A small binder against the chi subunit of DNA polymerase III

Two tryptophans, both on helices, give this site its character: they are large, flat and mostly nonpolar, and they invite a binder to cover them. Around them lie a phenylalanine, several prolines, and charged residues of both signs. The target is the chi subunit of DNA polymerase III from Pseudomonadota, an accessory part of the bacterial replication machinery. The binder is a minibinder of 80 residues. Both the structures and the binding effects described here are model predictions, not measurements, and experiments may show something different.

Target sequence: MTEVAFHTGVADPLDYACRLLRKAWRQGARAVVTGAPEQLARLDVQLWTFDPGEFIPHARLRVGQQPAPELLRTPIWLADAGAAAPAAPVLVNLGPDGPDDIQRYERVIEIVGPDDEPRRAARQRWRQYEAAGHQVVHHAKA

Starting binder sequence: SKLRELLERGFEVLAVNTNPELPLYLHVRPKEVSDEEIEEVAEIAKELYRERTNKPPRVEVTPEKTAKGIDVIVKVEPKN

Modelled complex:
């Protein structure tokens, strides 16, 4: 079963994602990040500039694109909805839609900003994950 | 392509940033870190840089210890 963790009350979801992905990179982990196209475009730039002393290697994948064969060793992929990102054990979701099939991931990390609409969408995904039998944990941030 | 040249020579390519609003970053993992390999990566990075601008390049090369060994990061930006 996939473990699901919701991180809620996150004031700046993109900054939070950068910190989480830096930790994943330092630990040698692979991850896929999903979100709205605009969120992923901003995250892409932010990951290059976030830490001037440590570059977090990543690539962006748009719908209809195949991962470039030269980049198959890239550990972190920012994937538009419907894009076929390389396999990874961890999914980080920033967007309002959840992944279609979370069973292929070992962990799903949901990052939820403070606004009402994202919180309501996240509650709905939470109920869906529990109904499907996944273990869900909650990390409320103040 | 220039990235394929790196692969054929035994490098792994972890990332490349081609956004013209940012410095070019080329992050590779060589089989061994040597002066010859570093010069080769720097030259390929400059070729990628020249695809987007004619400005004279300033090149910085940084070795970085990682969980998988030593990587080489090449940063190319306009000379000021």
């Amino acid at each position: 079963m996939t473990e699901v963790a919701f991180h809620t009350g996150v004031a700046d979801p993109l900054d939070y994602a950068c910190r989480l992905l830096r930790k994943a990179w330092r630990q040698g982990a692979r991850a896929v990040v999903t979100g709205a196209p605009e969120q992923l475009a901003r995250l892409d730039v932010q990951l290059w500039t976030f830490d001037p002393g440590e570059f977090i290697p990543h690539a962006r994948l748009r719908v209809g694109q195949q991962p470039a064969p030269e980049l198959l060793r890239t550990p972190i992929w920012l994937a538009d909805a419907g894009a076929a990102a390389p396999a990874a054990p961890v999914l980080v979701n920033l967007g309002p839609d959840g992944p279609d099939d979370i069973q292929r991931y070992e962990r799903v990390i949901e990052i939820v900003g403070p606004d009402d609409e994202p919180r309501r969408a996240a509650r709905q995904r939470w109920r869906q994950y529990e109904a499907a039998g996944h273990q869900v944990v909650h990390h409320a941030k103040a | 392509s220039k990235l394929r040249e790196l692969l054929e020579r035994g490098f792994e390519v972890l990332a490349v940033n081609t956004n013209p609003e940012l410095p070019l970053y080329l992050h590779v993992r060589p089989k061994e870190v040597s002066d010859e390999e570093i010069e080769e990566v720097a030259e390929i990075a400059k070729e990628l840089y020249r695809e987007r601008t004619n400005k004279p390049p300033r090149v910085e090369v940084t070795p970085e210890k990682t969980a998988k060994g030593i990587d080489v990061i090449v940063k190319v930006e306009p000379k000021n």

The tryptophans are Trp25 and Trp48 of the target. In the starting design, the binder's Leu22 and Tyr25 cover Trp48, with Ala15 and Asn17 beside them, while Leu14, His27 and Thr66 reach Trp25. At one edge, binder Leu3, Arg4 and Leu7 meet target Glu70, and binder Glu12 pairs with target Arg73. At another, binder Ile73 lies on target Phe55, and binder Glu64 sits near target Glu54, a meeting of like charges. This design is the first baseline; each round changes one or two binder residues of the current baseline.

1. The first round combines Y25M and E64K. Tyr25, on strand 2, packs against target Trp48 and Phe55; Glu64, on strand 3, sits close to target Glu54. In the presence of Y25M and E64K, binding to the target appears diminished in the prediction, and the baseline stays. Met25 still covers Trp48 and Phe55, and Lys64 hydrogen-bonds to the backbone of Gly53. The loss of an aromatic ring beside Trp48 may be responsible, but the pair cannot be separated here.

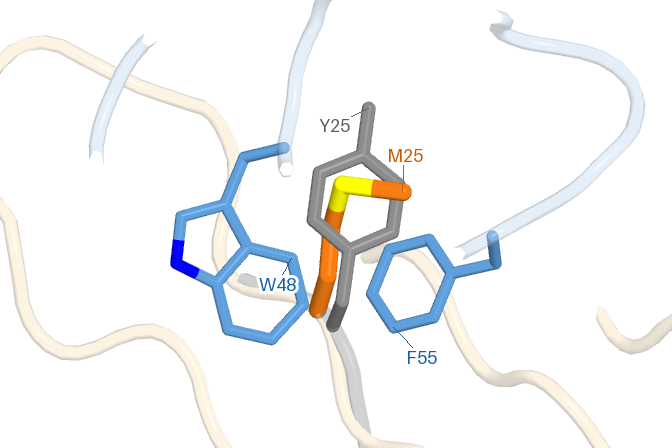
Close-up of Y25M beside target residues Trp48 and Phe55, with the old side chain in gray, the new one in orange and the target's residues in blue. Each close-up shows one of several predicted models, with close polar atoms joined by dashes; the discussion ignores those that don't recur across predictions.

2. The next change is L3F, on helix 1, where Leu3 packs against target Glu70. Tagged L3F, the binder is now predicted to bind the target less readily, and the baseline is kept. Phe3 rests on the same glutamate, so the listed contacts do not explain the loss. One possibility is that a bulkier nonpolar ring gains little from a charged neighbor.

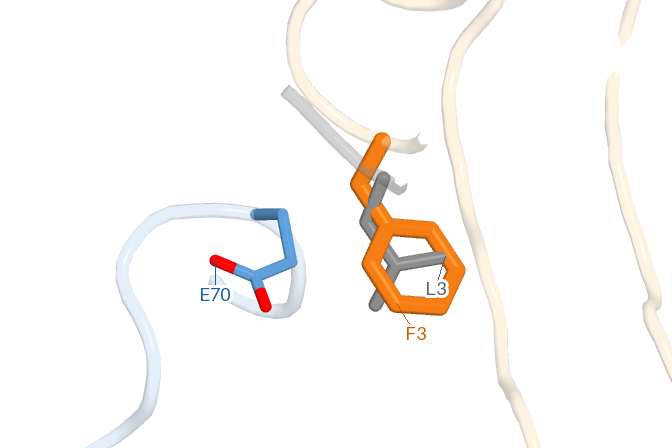
Close-up of L3F and target residue Glu70.

3. This round pairs L7N with A67Y. Leu7, on helix 1, packs against target Glu70, while Ala67, in a loop, only grazes target Arg26 and Gly28. Record for L7N and A67Y. Predicted outcome: no clear change in affinity, so neither is carried forward. Asn7 still lies against Glu70, and Tyr67 now covers Trp25 and Gly28. The extra aromatic contact brings no visible benefit, though a gain at one position could be hiding a cost at the other.

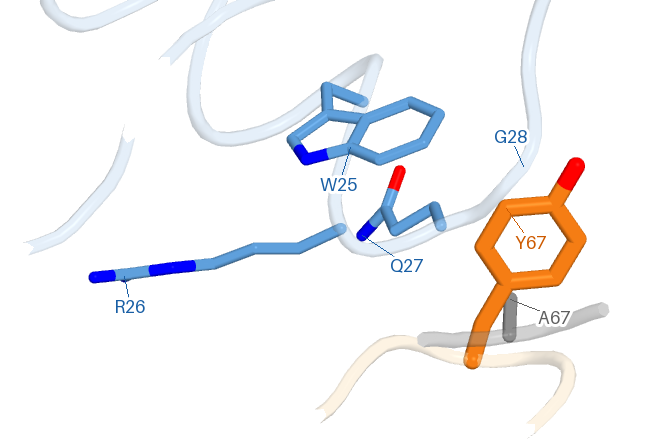
Close-up of A67Y and target residues Trp25, Arg26, Gln27 and Gly28.

4. L22A trims a loop residue that packs against target Val45 and Trp48. In the presence of L22A, binding to the target appears greatly diminished in the model, and Leu22 stays in the baseline. The variant's placement on the target is too uncertain to read new contacts from. Alanine offers much less nonpolar surface than leucine, which probably leaves Trp48 and Val45 poorly covered.

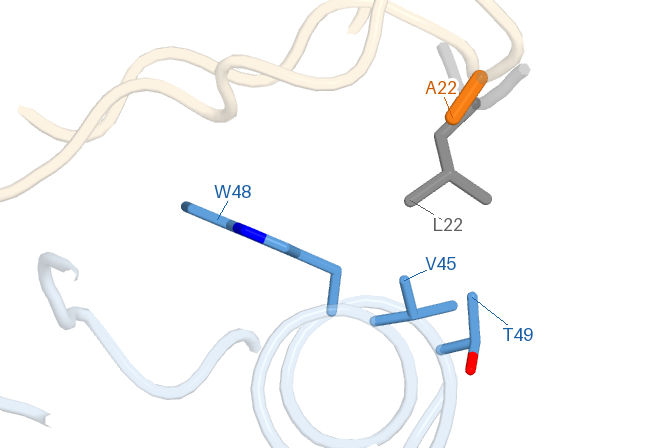
Close-up of L22A, laid onto the earlier design's pose, with target residues Val45, Trp48 and Thr49.

5. Two neighbors on strand 1 change together, L14M and A15S. Leu14 packs against target Trp25 and Arg73, and its backbone hydrogen-bonds to Thr74; Ala15 packs against target Trp48 and Pro57. Tagged L14M and A15S, the binder is now predicted to bind the target far less readily, and both original residues remain. Again the modelled pose is not reliable enough to describe contacts. Serine puts a polar group where alanine met nonpolar surface, a plausible cost, but the blame cannot be divided between the two changes.

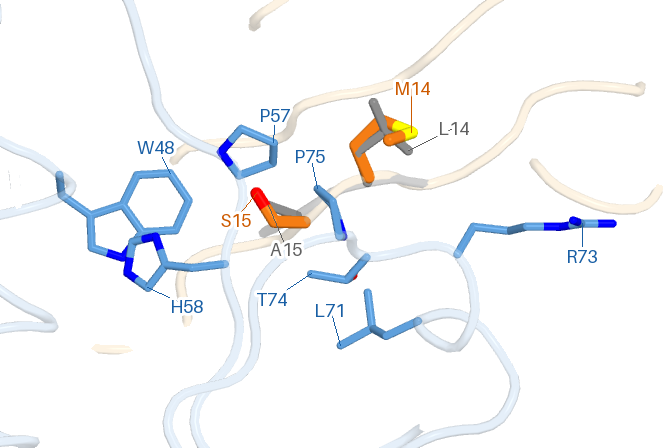
Close-up of L14M and A15S with target residues Trp48, Pro57, His58, Leu71, Arg73, Thr74 and Pro75.

6. E64Y returns to the strand 3 glutamate that sits near target Glu54, this time alone. Record for E64Y. Predicted outcome: no clear change in affinity, and Glu64 stays. Tyr64 packs against Gly53 and Glu54. Removing the like charge might be expected to help, yet on its own, with tyrosine as the replacement, it does not register.

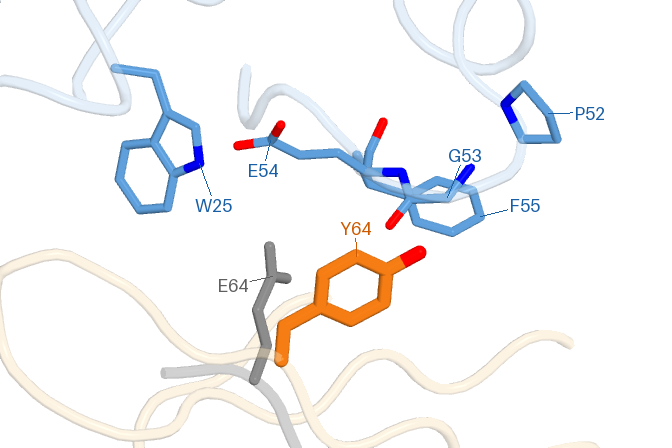
Close-up of E64Y and target residues Trp25, Pro52, Gly53, Glu54 and Phe55.

7. I73Q replaces a nonpolar residue on strand 4 that packs against target Phe55. In the presence of I73Q, binding to the target appears enhanced in the prediction, and the design with Gln73 becomes the new baseline. Gln73 keeps its packing on Phe55 and adds a hydrogen bond to that residue's backbone. This extra polar contact is the likeliest reason. Small shifts follow elsewhere: binder His27 now reaches Phe55, and Leu14 trades Arg73 for Pro75.

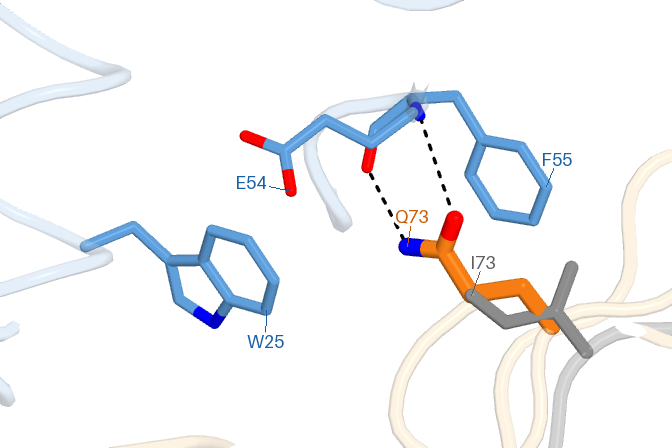
Close-up of I73Q and target residues Trp25, Glu54 and Phe55.

8. Y25L tests the strand 2 tyrosine by itself, where it packs against target Trp48 and Phe55. Tagged Y25L, the binder is now predicted to bind the target far less readily, so Tyr25 stays in the baseline. Leu25 touches the same two residues, and binder Arg4 even forms a salt bridge with Glu70. The contact list therefore does not account for the size of the drop. The missing aromatic ring is the obvious suspect, in keeping with the first round.

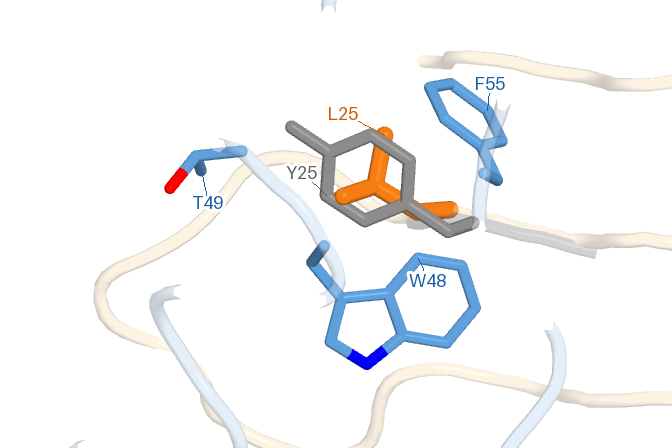
Close-up of Y25L and target residues Trp48, Thr49 and Phe55.

9. E12D and E36K come together. Glu12, on strand 1, packs against target Arg73 and forms a salt bridge with it; Glu36, on helix 2, has no steady contact with the target. Record for E12D and E36K. Predicted outcome: gain of affinity, and both changes enter the new baseline. Asp12 keeps the packing and the salt bridge, and Lys36 still makes no steady contact. Elsewhere, binder Arg4 pairs with Glu70 and Leu14 regains Trp25. The contacts at the changed positions do not explain the gain, nor show which change provides it.

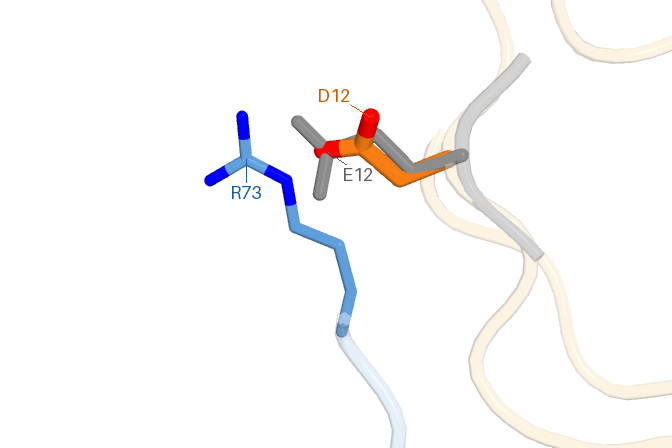
Close-up of E12D and target residue Arg73.

10. L3M and L7I alter two helix 1 residues that both pack against target Glu70. In the presence of L3M and L7I, binding to the target appears essentially unaffected in the model, and the leucines stay. Met3 and Ile7 both remain against Glu70. All four side chains are nonpolar and of similar size, which fits the flat result.

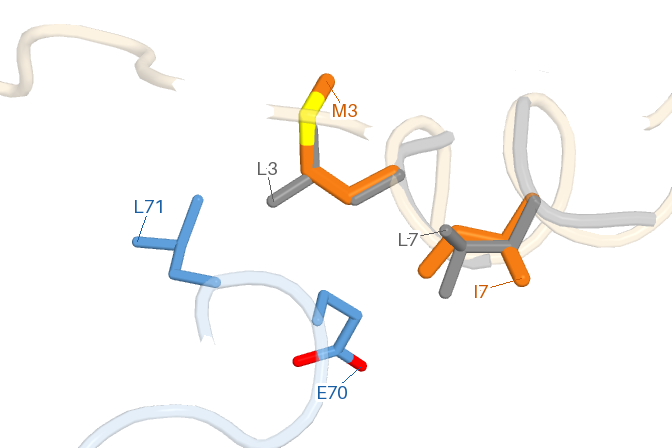
Close-up of L3M and L7I with target residues Glu70 and Leu71.

11. V13A and H27V both touch the site's nonpolar surface. Val13, on strand 1, packs against target Leu71; His27, on strand 2, packs against target Trp25, Phe55 and Pro57. Tagged V13A and H27V, the binder is now predicted to bind the target far less readily, and the baseline holds. Ala13 only grazes Leu71 and its neighbors, while Val27 keeps Phe55 and Pro57 but loses Trp25. Binder Leu14 also loses Trp25. Two smaller side chains probably leave too much nonpolar surface uncovered, though their shares are unknown.

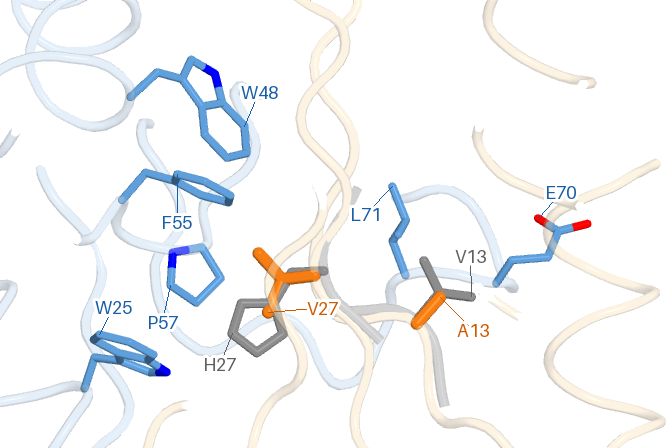
Close-up of H27V and V13A with target residues Trp25, Trp48, Phe55, Pro57, Glu70 and Leu71.

12. H27M and E64L change the same strand 2 histidine, packed on target Trp25, Phe55 and Pro57, and the strand 3 glutamate near target Glu54. Record for H27M and E64L. Predicted outcome: gain of affinity, and both become part of the new baseline. Met27 holds all three of the histidine's contacts, and Leu64 packs against Trp25 and Glu54. Binder Ala67 also gains a backbone-to-backbone hydrogen bond with Arg26. More nonpolar surface facing Trp25 is a reasonable explanation, but the two changes are not tested apart.

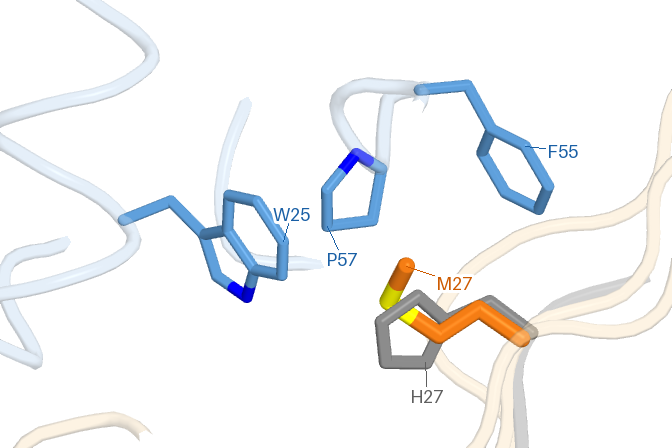
Close-up of H27M and target residues Trp25, Phe55 and Pro57.

13. L3W puts the largest side chain yet at the helix 1 position that packs against target Glu70. In the presence of L3W, binding to the target appears diminished in the prediction, and Leu3 is retained. Trp3 still packs against Glu70, so the contacts again leave the loss unexplained. As with phenylalanine, a large aromatic ring may simply suit this charged neighbor poorly.

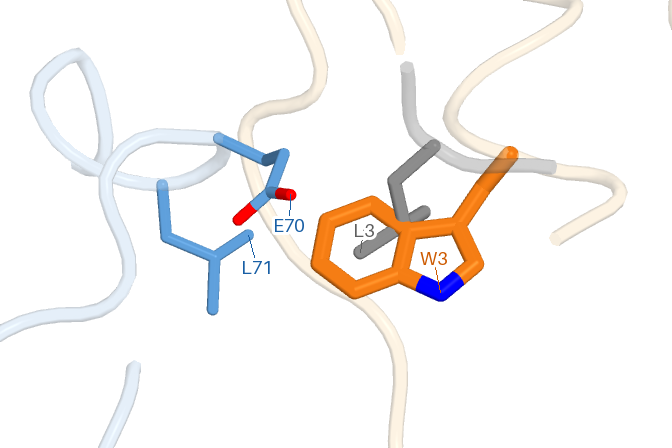
Close-up of L3W and target residues Glu70 and Leu71.

14. L26A and M27R are adjacent on strand 2. Leu26 just brushes target Phe55, whereas Met27 packs against target Trp25, Phe55 and Pro57. Tagged L26A and M27R, the binder is now predicted to bind the target less readily, and the baseline is unchanged. Arg27 gains a salt bridge with Glu54 and a hydrogen bond to the backbone of Phe55, but no longer packs on Phe55 itself. Binder Leu22 loses Trp48 and Leu64 loses Trp25. The new polar contacts apparently do not repay the lost nonpolar ones.

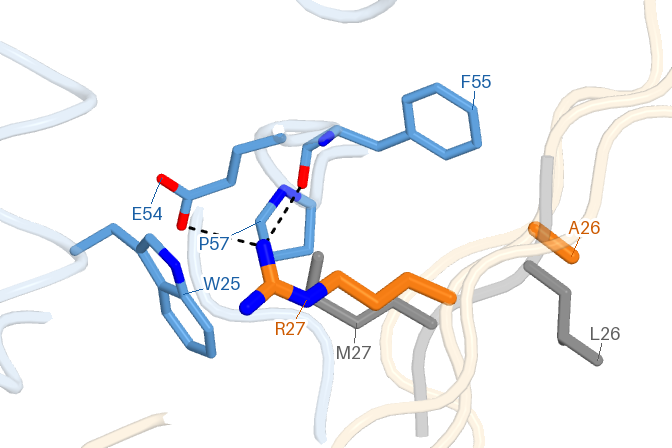
Close-up of M27R and L26A with target residues Trp25, Glu54, Phe55 and Pro57.

15. D12H and M27F revisit two earlier positions. Asp12 packs against target Arg73, and Met27 against target Trp25, Phe55 and Pro57. Record for D12H and M27F. Predicted outcome: large loss of affinity, so neither is kept. His12 hydrogen-bonds to Arg73, and Phe27 touches all three of methionine's partners, yet binder Leu22 loses Trp48 and Ala67 loses its backbone bond with Arg26. Giving up a negative charge beside Arg73 is a likely cost; whether Phe27 adds to it is unclear.

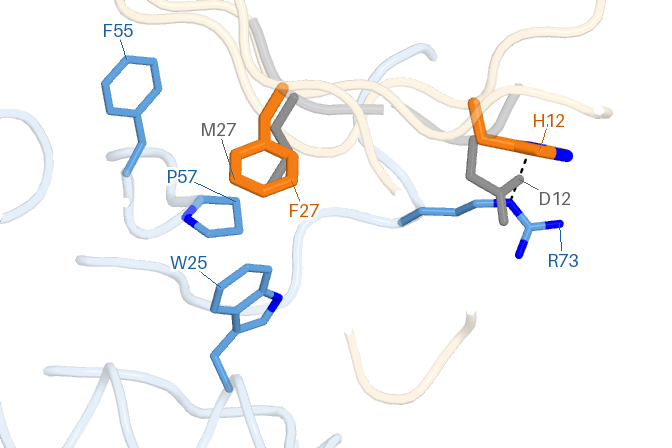
Close-up of M27F and D12H with target residues Trp25, Phe55, Pro57 and Arg73.

16. Q73K changes the strand 4 glutamine, which now hydrogen-bonds to the backbones of target Gly53 and Phe55 and packs against Glu54 and Phe55. In the presence of Q73K, binding to the target appears greatly diminished in the model, and Gln73 stays. Lys73 keeps the bond to Gly53 and the packing on Phe55, but loses the bond to Phe55. Binder Leu22 and Leu64 also lose their tryptophan contacts. A positive charge near Glu54 evidently does not make up for these losses.

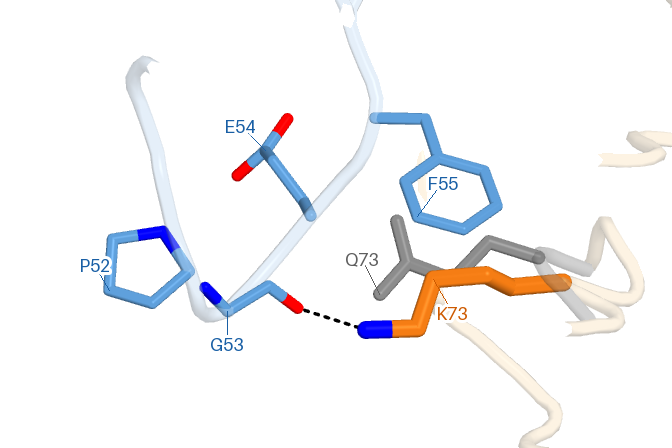
Close-up of Q73K and target residues Pro52, Gly53, Glu54 and Phe55.

The best design overall is the one from round 12. It carries E12D, H27M, E36K, E64L and I73Q, and is predicted to bind far better than the starting design.

Final binder sequence: SKLRELLERGFDVLAVNTNPELPLYLMVRPKEVSDKEIEEVAEIAKELYRERTNKPPRVEVTPLKTAKGIDVQVKVEPKN

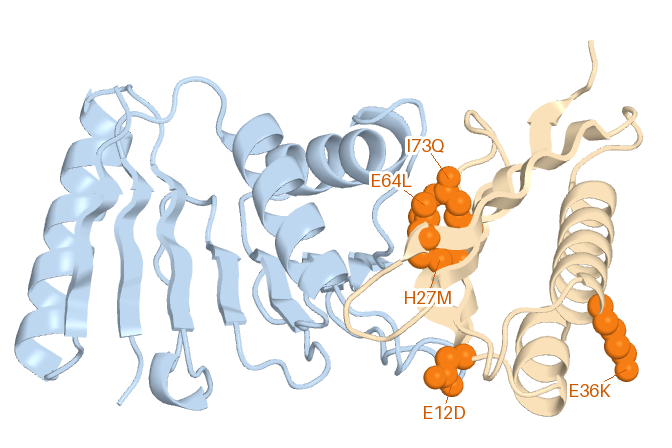
The whole final complex, with the target in pale blue, the binder in pale orange and the side chains that differ from the start as orange spheres.

What this target wants, as far as the predictions show, is a nonpolar cover over its two tryptophans, with polar groups placed at the edges. Over Trp48, they favor a tyrosine at binder position 25: leucine alone costs a great deal there even though it touches the same residues. They also favor leucine over alanine at position 22. Leu14 and Ala15 look sensitive, but they are only tested together.

Near Trp25 and Phe55, position 27 seems to suit methionine. Valine, arginine and phenylalanine all appear in losing pairs, so none of them is judged alone. Leucine at position 64 belongs to a winning pair, while tyrosine there, tested alone, changes nothing. Val13 packs on Leu71 and is probably worth keeping, with the same caution about a paired test.

At the edges, the predictions favor glutamine at position 73, where it combines packing on Phe55 with hydrogen bonds to the target's backbone; isoleucine is weaker and lysine much weaker. Facing Arg73, an acidic residue at position 12 looks sensible, and aspartate is in the best design, though its advantage over glutamate is not isolated. Against Glu70, position 3 prefers leucine to phenylalanine or tryptophan, and modest nonpolar swaps at positions 3 and 7 appear harmless.

The things to avoid are trimming the residues that cover the tryptophans, giving up the aromatic ring at position 25, and putting large rings beside Glu70. A matching list of contacts is also no guarantee: several variants keep their neighbors and are still predicted to bind worse.